Designing a minibinder against a Verrucomicrobiota zinc ribbon protein

The target is a zinc ribbon domain-containing protein from Verrucomicrobiota.

Target sequence: MGRSYWYECSRCGYRAKVSGRPDRGFNFFVQTIVCRDCKELYDAVTRVKLPVEPPTPKIVGDWRPLHLQQRPRFLTAPPTFQAALNRLLYTGSPRLRWQEFKPQCPVSAKHKVVAWTEADKCPRCGTHLDKSVLPYRIWD

Starting binder sequence: MSEKIKKEIIEIIKEVLRKYPNKSTSMQAYIVLIMIVPRYYEEGKSEEEMSQALAFGPNKLYDLILELQQ

A model of the two together, with the target as the first chain:
């Protein structure tokens, strides 16, 4: 189970709801990041368990020379993605594969982001952020 | 978060709430996350743009889902 907390700067009033560490639920992973350009914390999803459709039958002797071409990246969705999603929702044994994502600033891909943890400082004023005693949210 | 990406995620949330109204909030959030991939692929968006959308995170996603259910 993943946990998100309130982080609040008592000096400048900045607030964010983030995990404050790498964390996971059943179906995805998060990493708290800071963007120095935005002066903002984000919880980036870094892995998602994606449903995949079983391979369609092919002509015998799959002729494609894989050593000569790169395999397609997992970020491209197959045309039958809806069928795989329906299997996820309505069967007990869906086919699942982890897809990884590089953390990016949600404002601009040109902005550099770095990992942020609860030991790090407020992105606005550089003082300490107070972590809430109880989680704001438990997520799965 | 860019306003463009936020609007796109809100539209995905609305679709998930319409199609799967009886699923738990956590399952709806998960379906939203996995729908980003095919939606952005169909629109010709880059891997970087997908990663930017995924920096939305579970907290903001859950808050928006609950807000839009009202």

Every structure here is predicted, and every binding outcome is inferred from those predictions rather than measured.

The first design carries Val37Leu, in the binder's second helix, and is predicted to bind worse than the starting sequence. Leucine rests against the target's Leu50 and Phe101 just as valine does, but the binder's neighboring Ile34 loses touch with the target's Leu50 and Pro51. The longer side chain may be nudging the helix out of place. The starting sequence remains the running best.

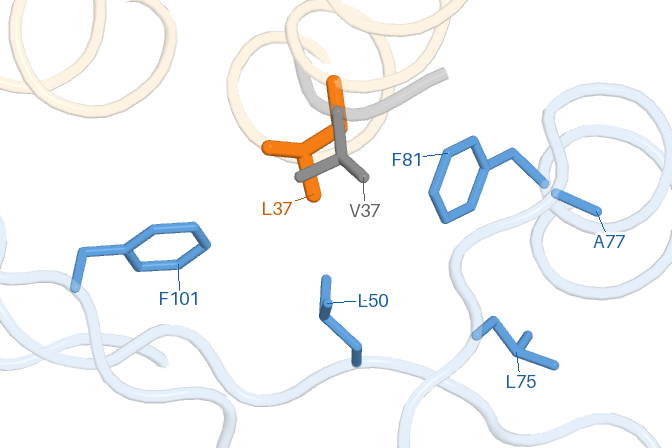
Val37Leu near the target's Leu50 and Phe101, with the old side chain gray, the new one orange and target residues blue. Throughout, dashed lines are the polar contacts of just the one model drawn; the text counts only contacts that most of the models share.

In this model, Ile31Arg appears to leave the binder worse at binding. Isoleucine, also in the second helix, nestles against the target's Leu85 and Leu89, whereas arginine only grazes Leu88 and Leu89. The binder's Lys23 and Met27 come away from that patch too. Leucines offer a charge no partner, which plausibly explains the loss.

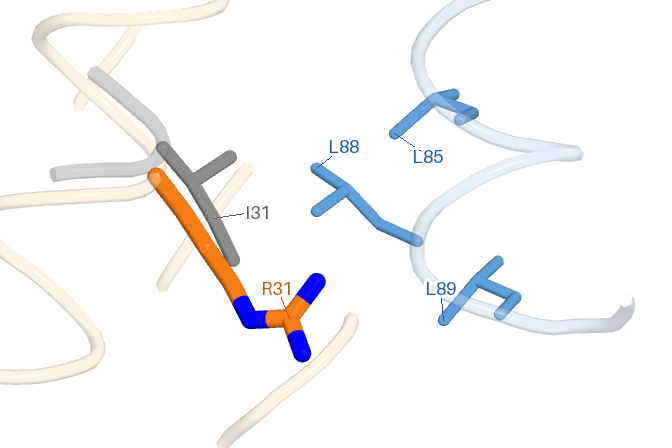
Ile31Arg with the target's Leu85, Leu88 and Leu89.

My guess from the prediction is that Lys23Arg, in the loop before the second helix, leaves binding about unchanged. Arginine keeps lysine's contact with the target's Leu89 and adds a hydrogen bond to its backbone. Contacts lapse elsewhere, including that of the binder's Ile34 with the target's Leu85, and may offset the gain. Lysine stays.

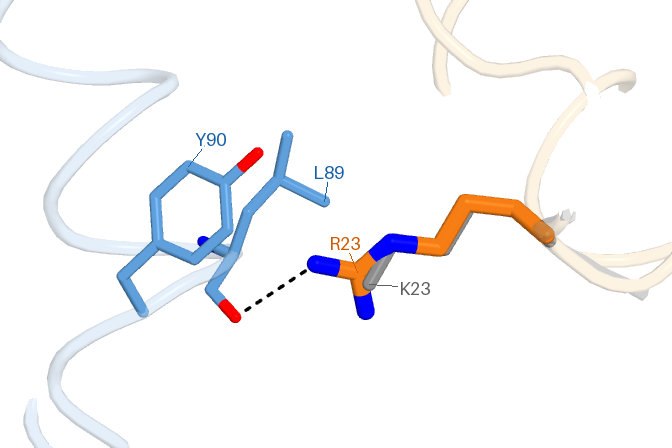
Lys23Arg with the target's Leu89 and Tyr90.

Met50Asp, in the binder's third helix, is predicted to disfavor binding. Methionine has no consistent target contact, and aspartate merely brushes the target's Gln104. Nearby, the binder's Gln52 loses its hydrogen bond to the backbone of the target's Cys105. A short, charged side chain may disturb the packing that positions this helix.

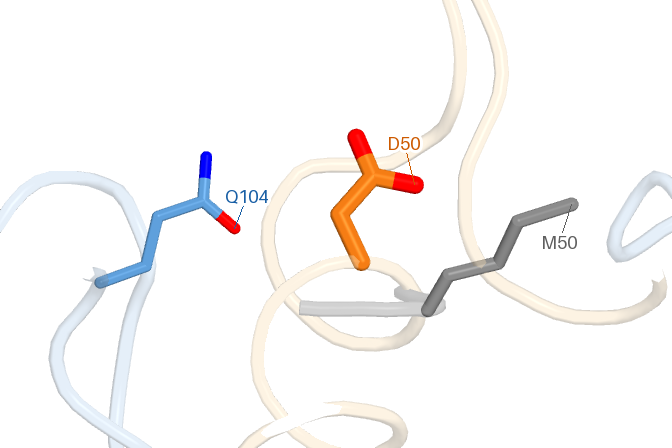
Met50Asp near the target's Gln104, with the old binder laid onto the new pose.

Relative to the running best, Leu33Ala makes a roughly equivalent binder in the prediction. Even alanine reaches the target's Phe28 from this second-helix position, so leucine's bulk seems dispensable. Other contacts come and go without a net benefit, and the mutation is set aside.

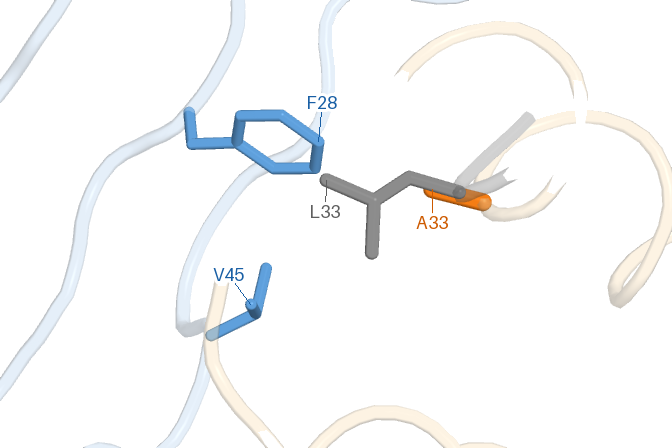
Leu33Ala with the target's Phe28 and Val45.

With Val37Gln, Phe56Tyr and Lys60Asn together, the modelled grip on the target loosens. Glutamine takes over valine's place against the target's Leu50 and Phe101, putting a polar amide on an oily surface, and the binder's Ile34 again loses packing. Tyrosine, like phenylalanine, only skims the target's Asp43, while asparagine gives up lysine's faint contact with the target's Tyr42. Position 37 is a reasonable suspect, but the mutations cannot be separated.

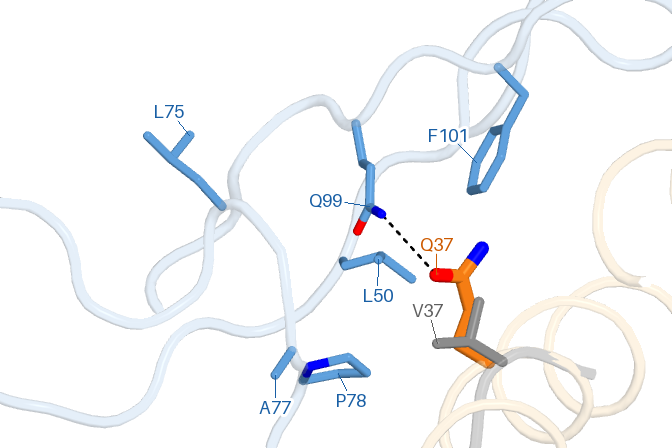
Val37Gln with the target's Leu50, Gln99 and Phe101.

Relative to the running best, Met50Leu is expected to bind about the same. Unlike methionine, leucine settles against the target's Phe101, but the binder's Val37 loses its own contact with that ring. Alongside the aspartate result, this suggests that position 50 prefers a hydrophobic side chain. Methionine is retained.

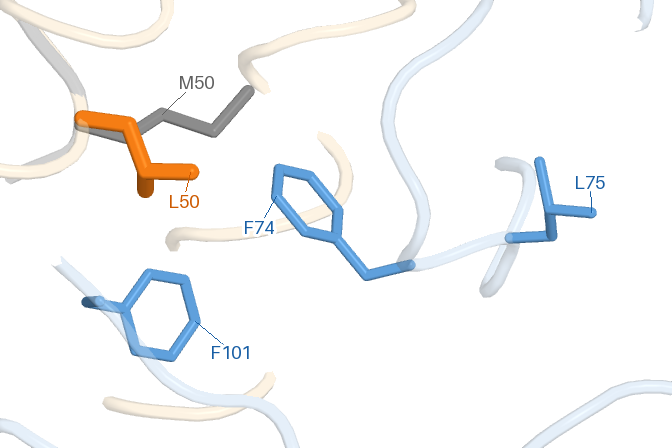
Met50Leu with the target's Phe74, Leu75 and Phe101.

In this model, Ser51Asn appears to improve binding. From the third helix, serine hydrogen-bonds to the backbone of the target's Lys102 and touches Gln104. Asparagine lies against both residues, although the hydrogen bond is not seen in this structure. A slightly larger polar group may fit this target loop better. This becomes the running best.

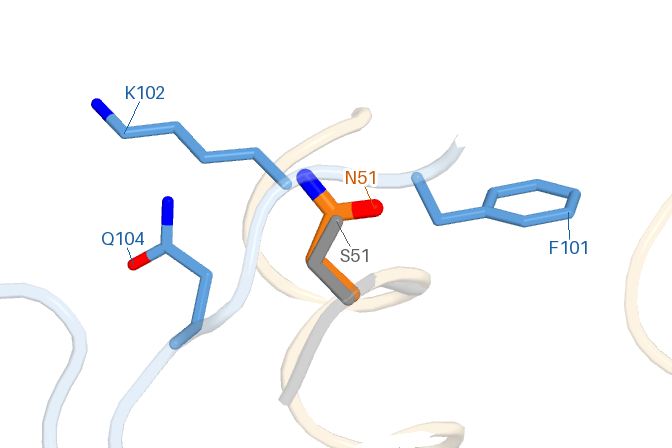
Ser51Asn with the target's Phe101, Lys102 and Gln104.

My reading of the prediction is that Gly57Ala, Lys60Glu and Asp63Val together weaken binding greatly. Alanine preserves glycine's backbone hydrogen bond with the target's Asp43, and glutamate trades lysine's glancing contact with the target's Tyr42 for one with Lys17. In the fourth helix, valine cannot make aspartate's salt bridges to the target's Lys17 and Arg137. Losing that charge pairing is the likeliest cause, though it is not tested alone.

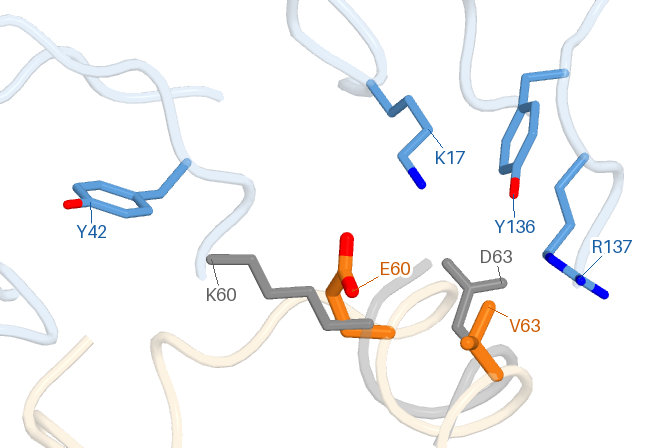
Asp63Val and Lys60Glu with the target's Lys17, Tyr42, Tyr136 and Arg137.

The combination of Lys23Gln, Tyr41Arg and Gln52Met is predicted to favor binding. Position 23 stays at the fringe of the interface, and arginine swaps tyrosine's packing on the target's Ala77 for a light touch on Gln99. Methionine gives up glutamine's hydrogen bond to the target's Cys105 backbone but stretches along Pro106, Val107, Ser108 and Ala109, covering more of that loop. Credit belongs to the group, and all three mutations enter the running best.

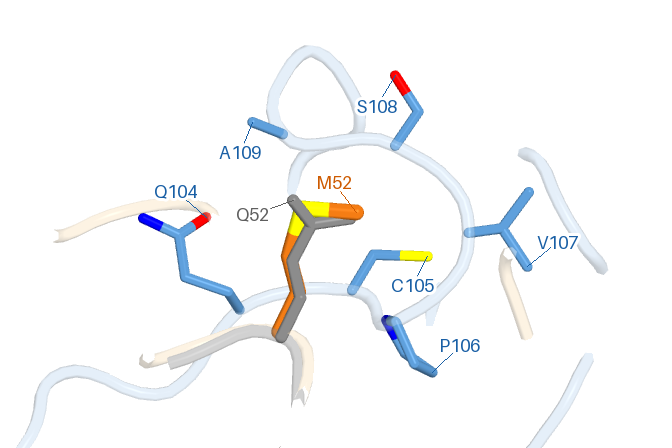
Gln52Met with the target loop from Gln104 to Ala109.

Relative to the running best, Tyr30Val, Met35Leu and Met52Leu make a much poorer predicted binder. In the second helix, tyrosine touches the target's Asn27, Lys49 and Leu88 and hydrogen-bonds to the Lys49 backbone. Valine, short and lacking a hydroxyl, keeps only Asn27 of these and meets Phe28 and Asp140 instead. Position 35 shifts from the target's Phe81 to Leu85, and leucine at 52 reaches only Ala109 of the target loop. The damage may well be shared.

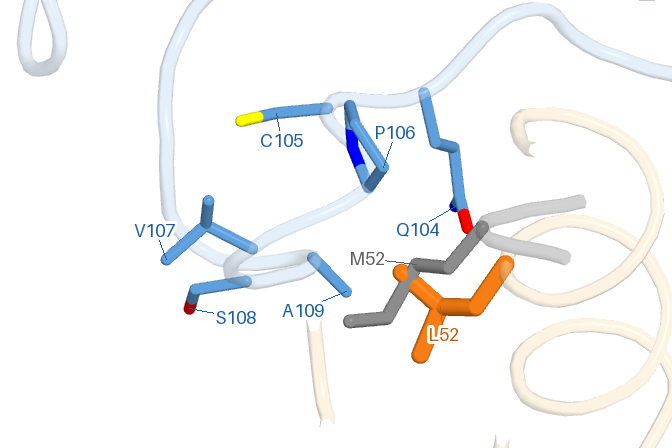
Met52Leu with the target's Pro106, Val107, Ser108 and Ala109.

The predicted grip of the Pro38Ala variant tightens. Both residues lie against the target's Phe81, so the contacts do not explain the gain. Proline lacks the backbone NH that helical hydrogen bonding needs, and alanine may simply steady the second helix. Ala38 joins the running best.

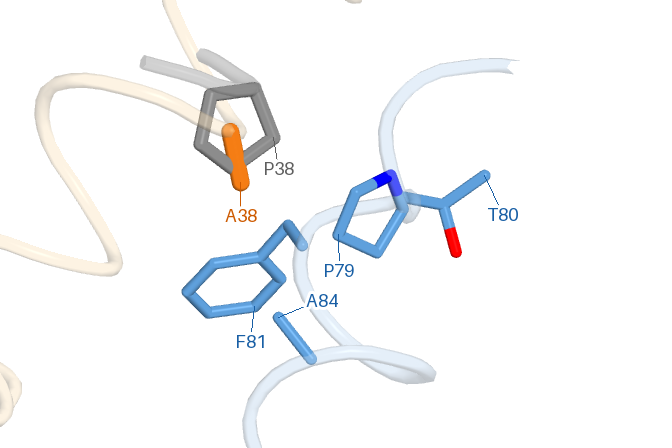
Pro38Ala with the target's Thr80, Phe81 and Ala84.

Relative to the running best, Ala29Val with Ile31Leu is predicted to bind better. Valine reaches the target's Phe28, which alanine does not steadily touch, and leucine maintains isoleucine's packing on the target's Leu85 and Leu89. Fuller hydrophobic contact along the second helix may outweigh losses elsewhere, including the backbone hydrogen bond from the binder's Gly57 to the target's Asp43. The pair is carried forward.

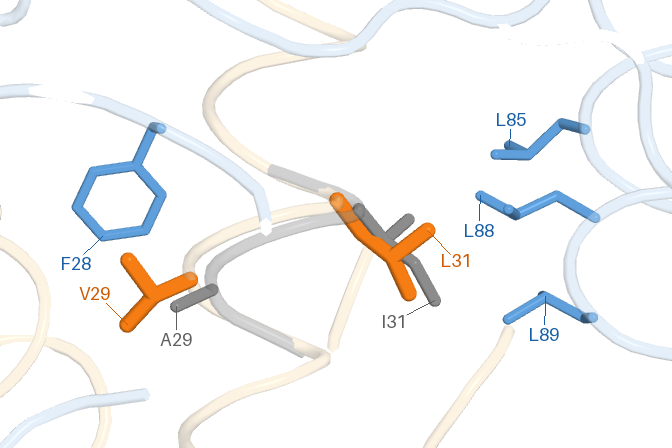
Ile31Leu and Ala29Val with the target's Phe28, Leu85 and Leu89.

In this model, Ile5Leu, Glu42Trp and Leu54Ile appear to leave binding weaker. Leucine in the first helix gains only a faint contact with the target's Pro106. Tryptophan keeps glutamate's contact with the target's Pro78 and adds Arg71. Isoleucine still meets the target's Val45 and Phe101, but leucine's backbone hydrogen bond with Val45 disappears, as does the one between the binder's Ser2 and the target's Pro106. These backbone anchors may matter more than the added surface.

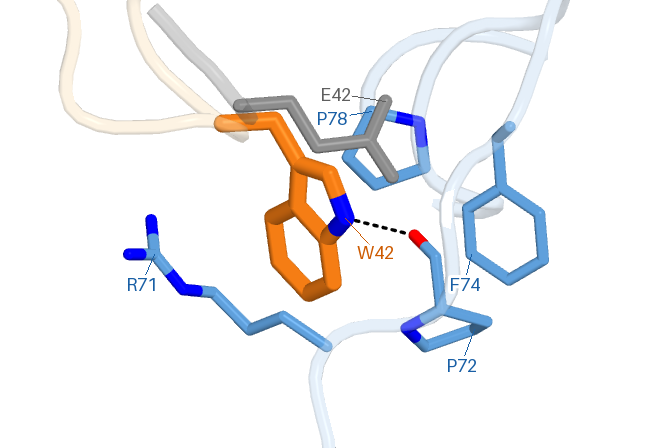
Glu42Trp with the target's Arg71, Phe74 and Pro78.

My guess from the prediction is that Ser2Gln with Ala55Tyr weakens binding. Near the binder's N-terminus, glutamine leans on the target's Pro106 and Val107 but lacks serine's backbone hydrogen bond with Pro106. Alanine in the third helix tucks against the target's Ala44 and Pro106, while tyrosine leaves Ala44 for Tyr42. The ring may be too large here, though either mutation could be responsible.

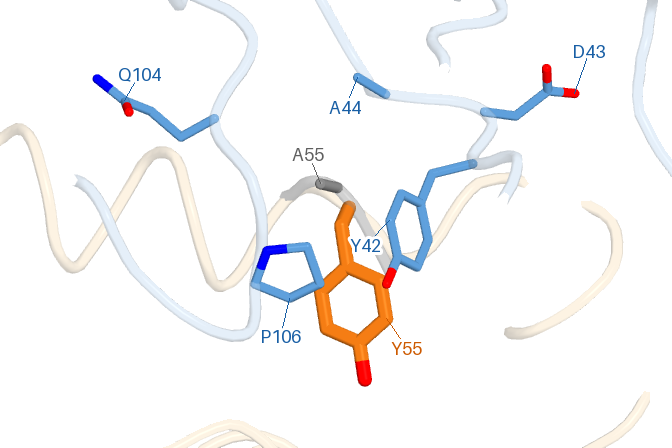
Ala55Tyr with the target's Tyr42, Ala44 and Pro106.

Leu31Met with Asn59Trp is expected to disfavor binding. Methionine keeps leucine's partners, the target's Leu85 and Leu89. In the fourth helix, asparagine hydrogen-bonds to the target's Ser4, Arg137 and Lys17 backbone. Tryptophan exchanges these for broad packing and a hydrogen bond to the target's Asp43. It also meets the target's Trp139, which the binder's Pro58 and Tyr62 now lose, so it may be crowding out its neighbors.

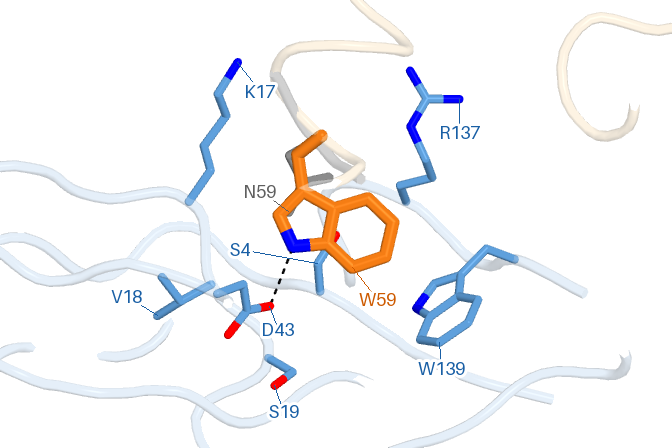
Asn59Trp with the target's Ser4, Lys17, Asp43, Arg137 and Trp139.

Relative to the running best, Val29Ile makes an essentially equivalent predicted binder. Both side chains rest on the target's Phe28, and the extra carbon finds no new partner. Valine stays.

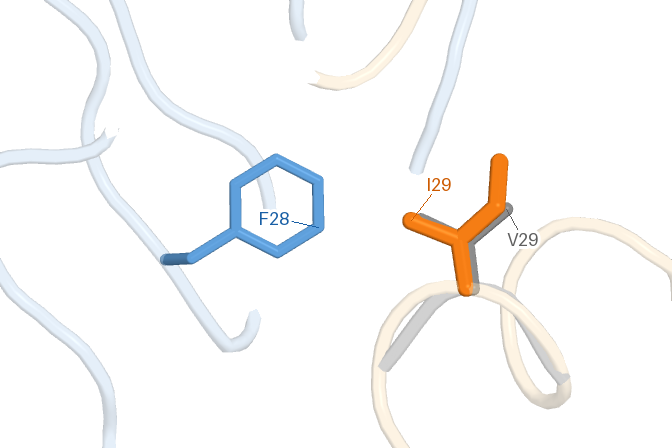
Val29Ile with the target's Phe28.

The modelled grip of the Glu42Leu variant neither tightens nor loosens appreciably. Contact from this second-helix position moves from the target's Pro78 to Ala77. Since charged and hydrophobic residues fare alike, the site seems fairly permissive. Glutamate is kept.

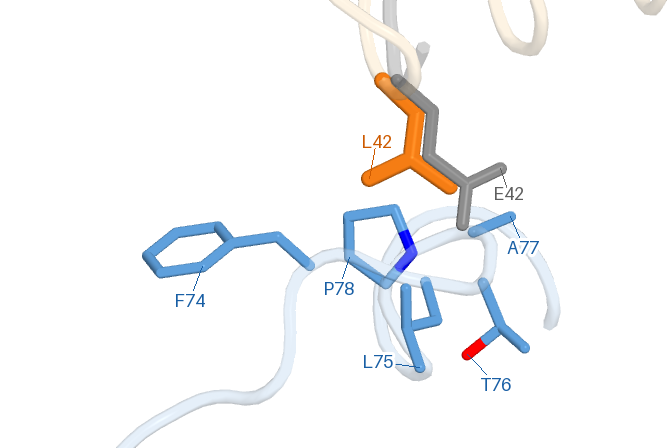
Glu42Leu with the target's Ala77 and Pro78.

Relative to the running best, Met52Ile is predicted to bind worse. Isoleucine holds the target's Pro106 and Ala109 but misses Val107 and Ser108. The binder's Ser2 also loses its backbone hydrogen bond with the target's Pro106, and the binder's Asn51, which bonds to the target's Lys102 backbone in the running best, lets go. This isolated mutation suggests that methionine's long, unbranched chain suits the loop, consistent with leucine's reduced reach earlier.

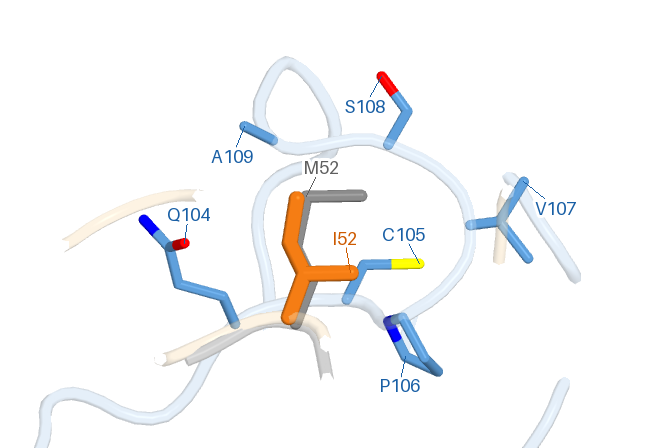
Met52Ile with the target's Pro106, Val107, Ser108 and Ala109.

The best design overall carries Lys23Gln, Ala29Val, Ile31Leu, Pro38Ala, Tyr41Arg, Ser51Asn and Gln52Met. It is predicted to bind far better than the start, with a confidently modelled interface.

Final binder sequence: MSEKIKKEIIEIIKEVLRKYPNQSTSMQVYLVLIMIVARYREEGKSEEEMNMALAFGPNKLYDLILELQQ

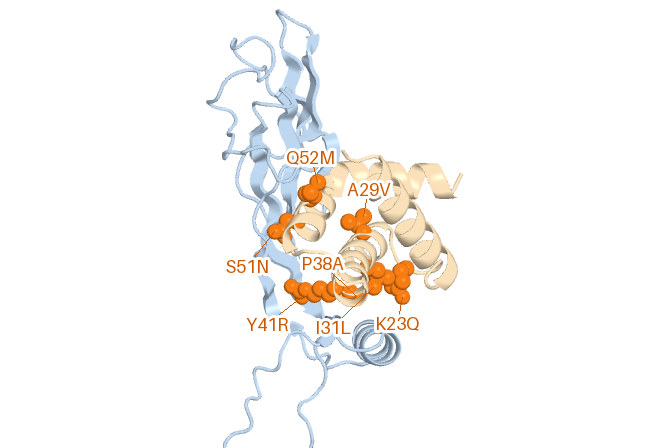
The final complex, with the target pale blue, the binder pale orange and side chains that differ from the start as orange spheres.

The predictions favor a hydrophobic second helix, with the binder's Val29 on the target's Phe28, Leu31 on Leu85 and Leu89, Ile34 among Leu50, Pro51, Phe81 and Leu85, and a compact Val37 on Leu50 and Phe101. Alanine is preferred to proline at binder position 38. In the third helix they favor a hydrophobic residue at 50, asparagine at 51 and methionine at 52, the last two lying along the target's Lys102 to Ala109 loop.

They also favor, on evidence from combined mutations, keeping the binder's Tyr30, a small Ala55, the backbone hydrogen bonds of Ser2 and Leu54, and the polar Asn59 and acidic Asp63 facing the target's Lys17 and Arg137. Binder positions 23, 33 and 42 look more forgiving. The changes to avoid, by these predictions, are arginine at 31, aspartate at 50, longer side chains at 37, branched ones at 52, and probably bulky rings at 55 and 59.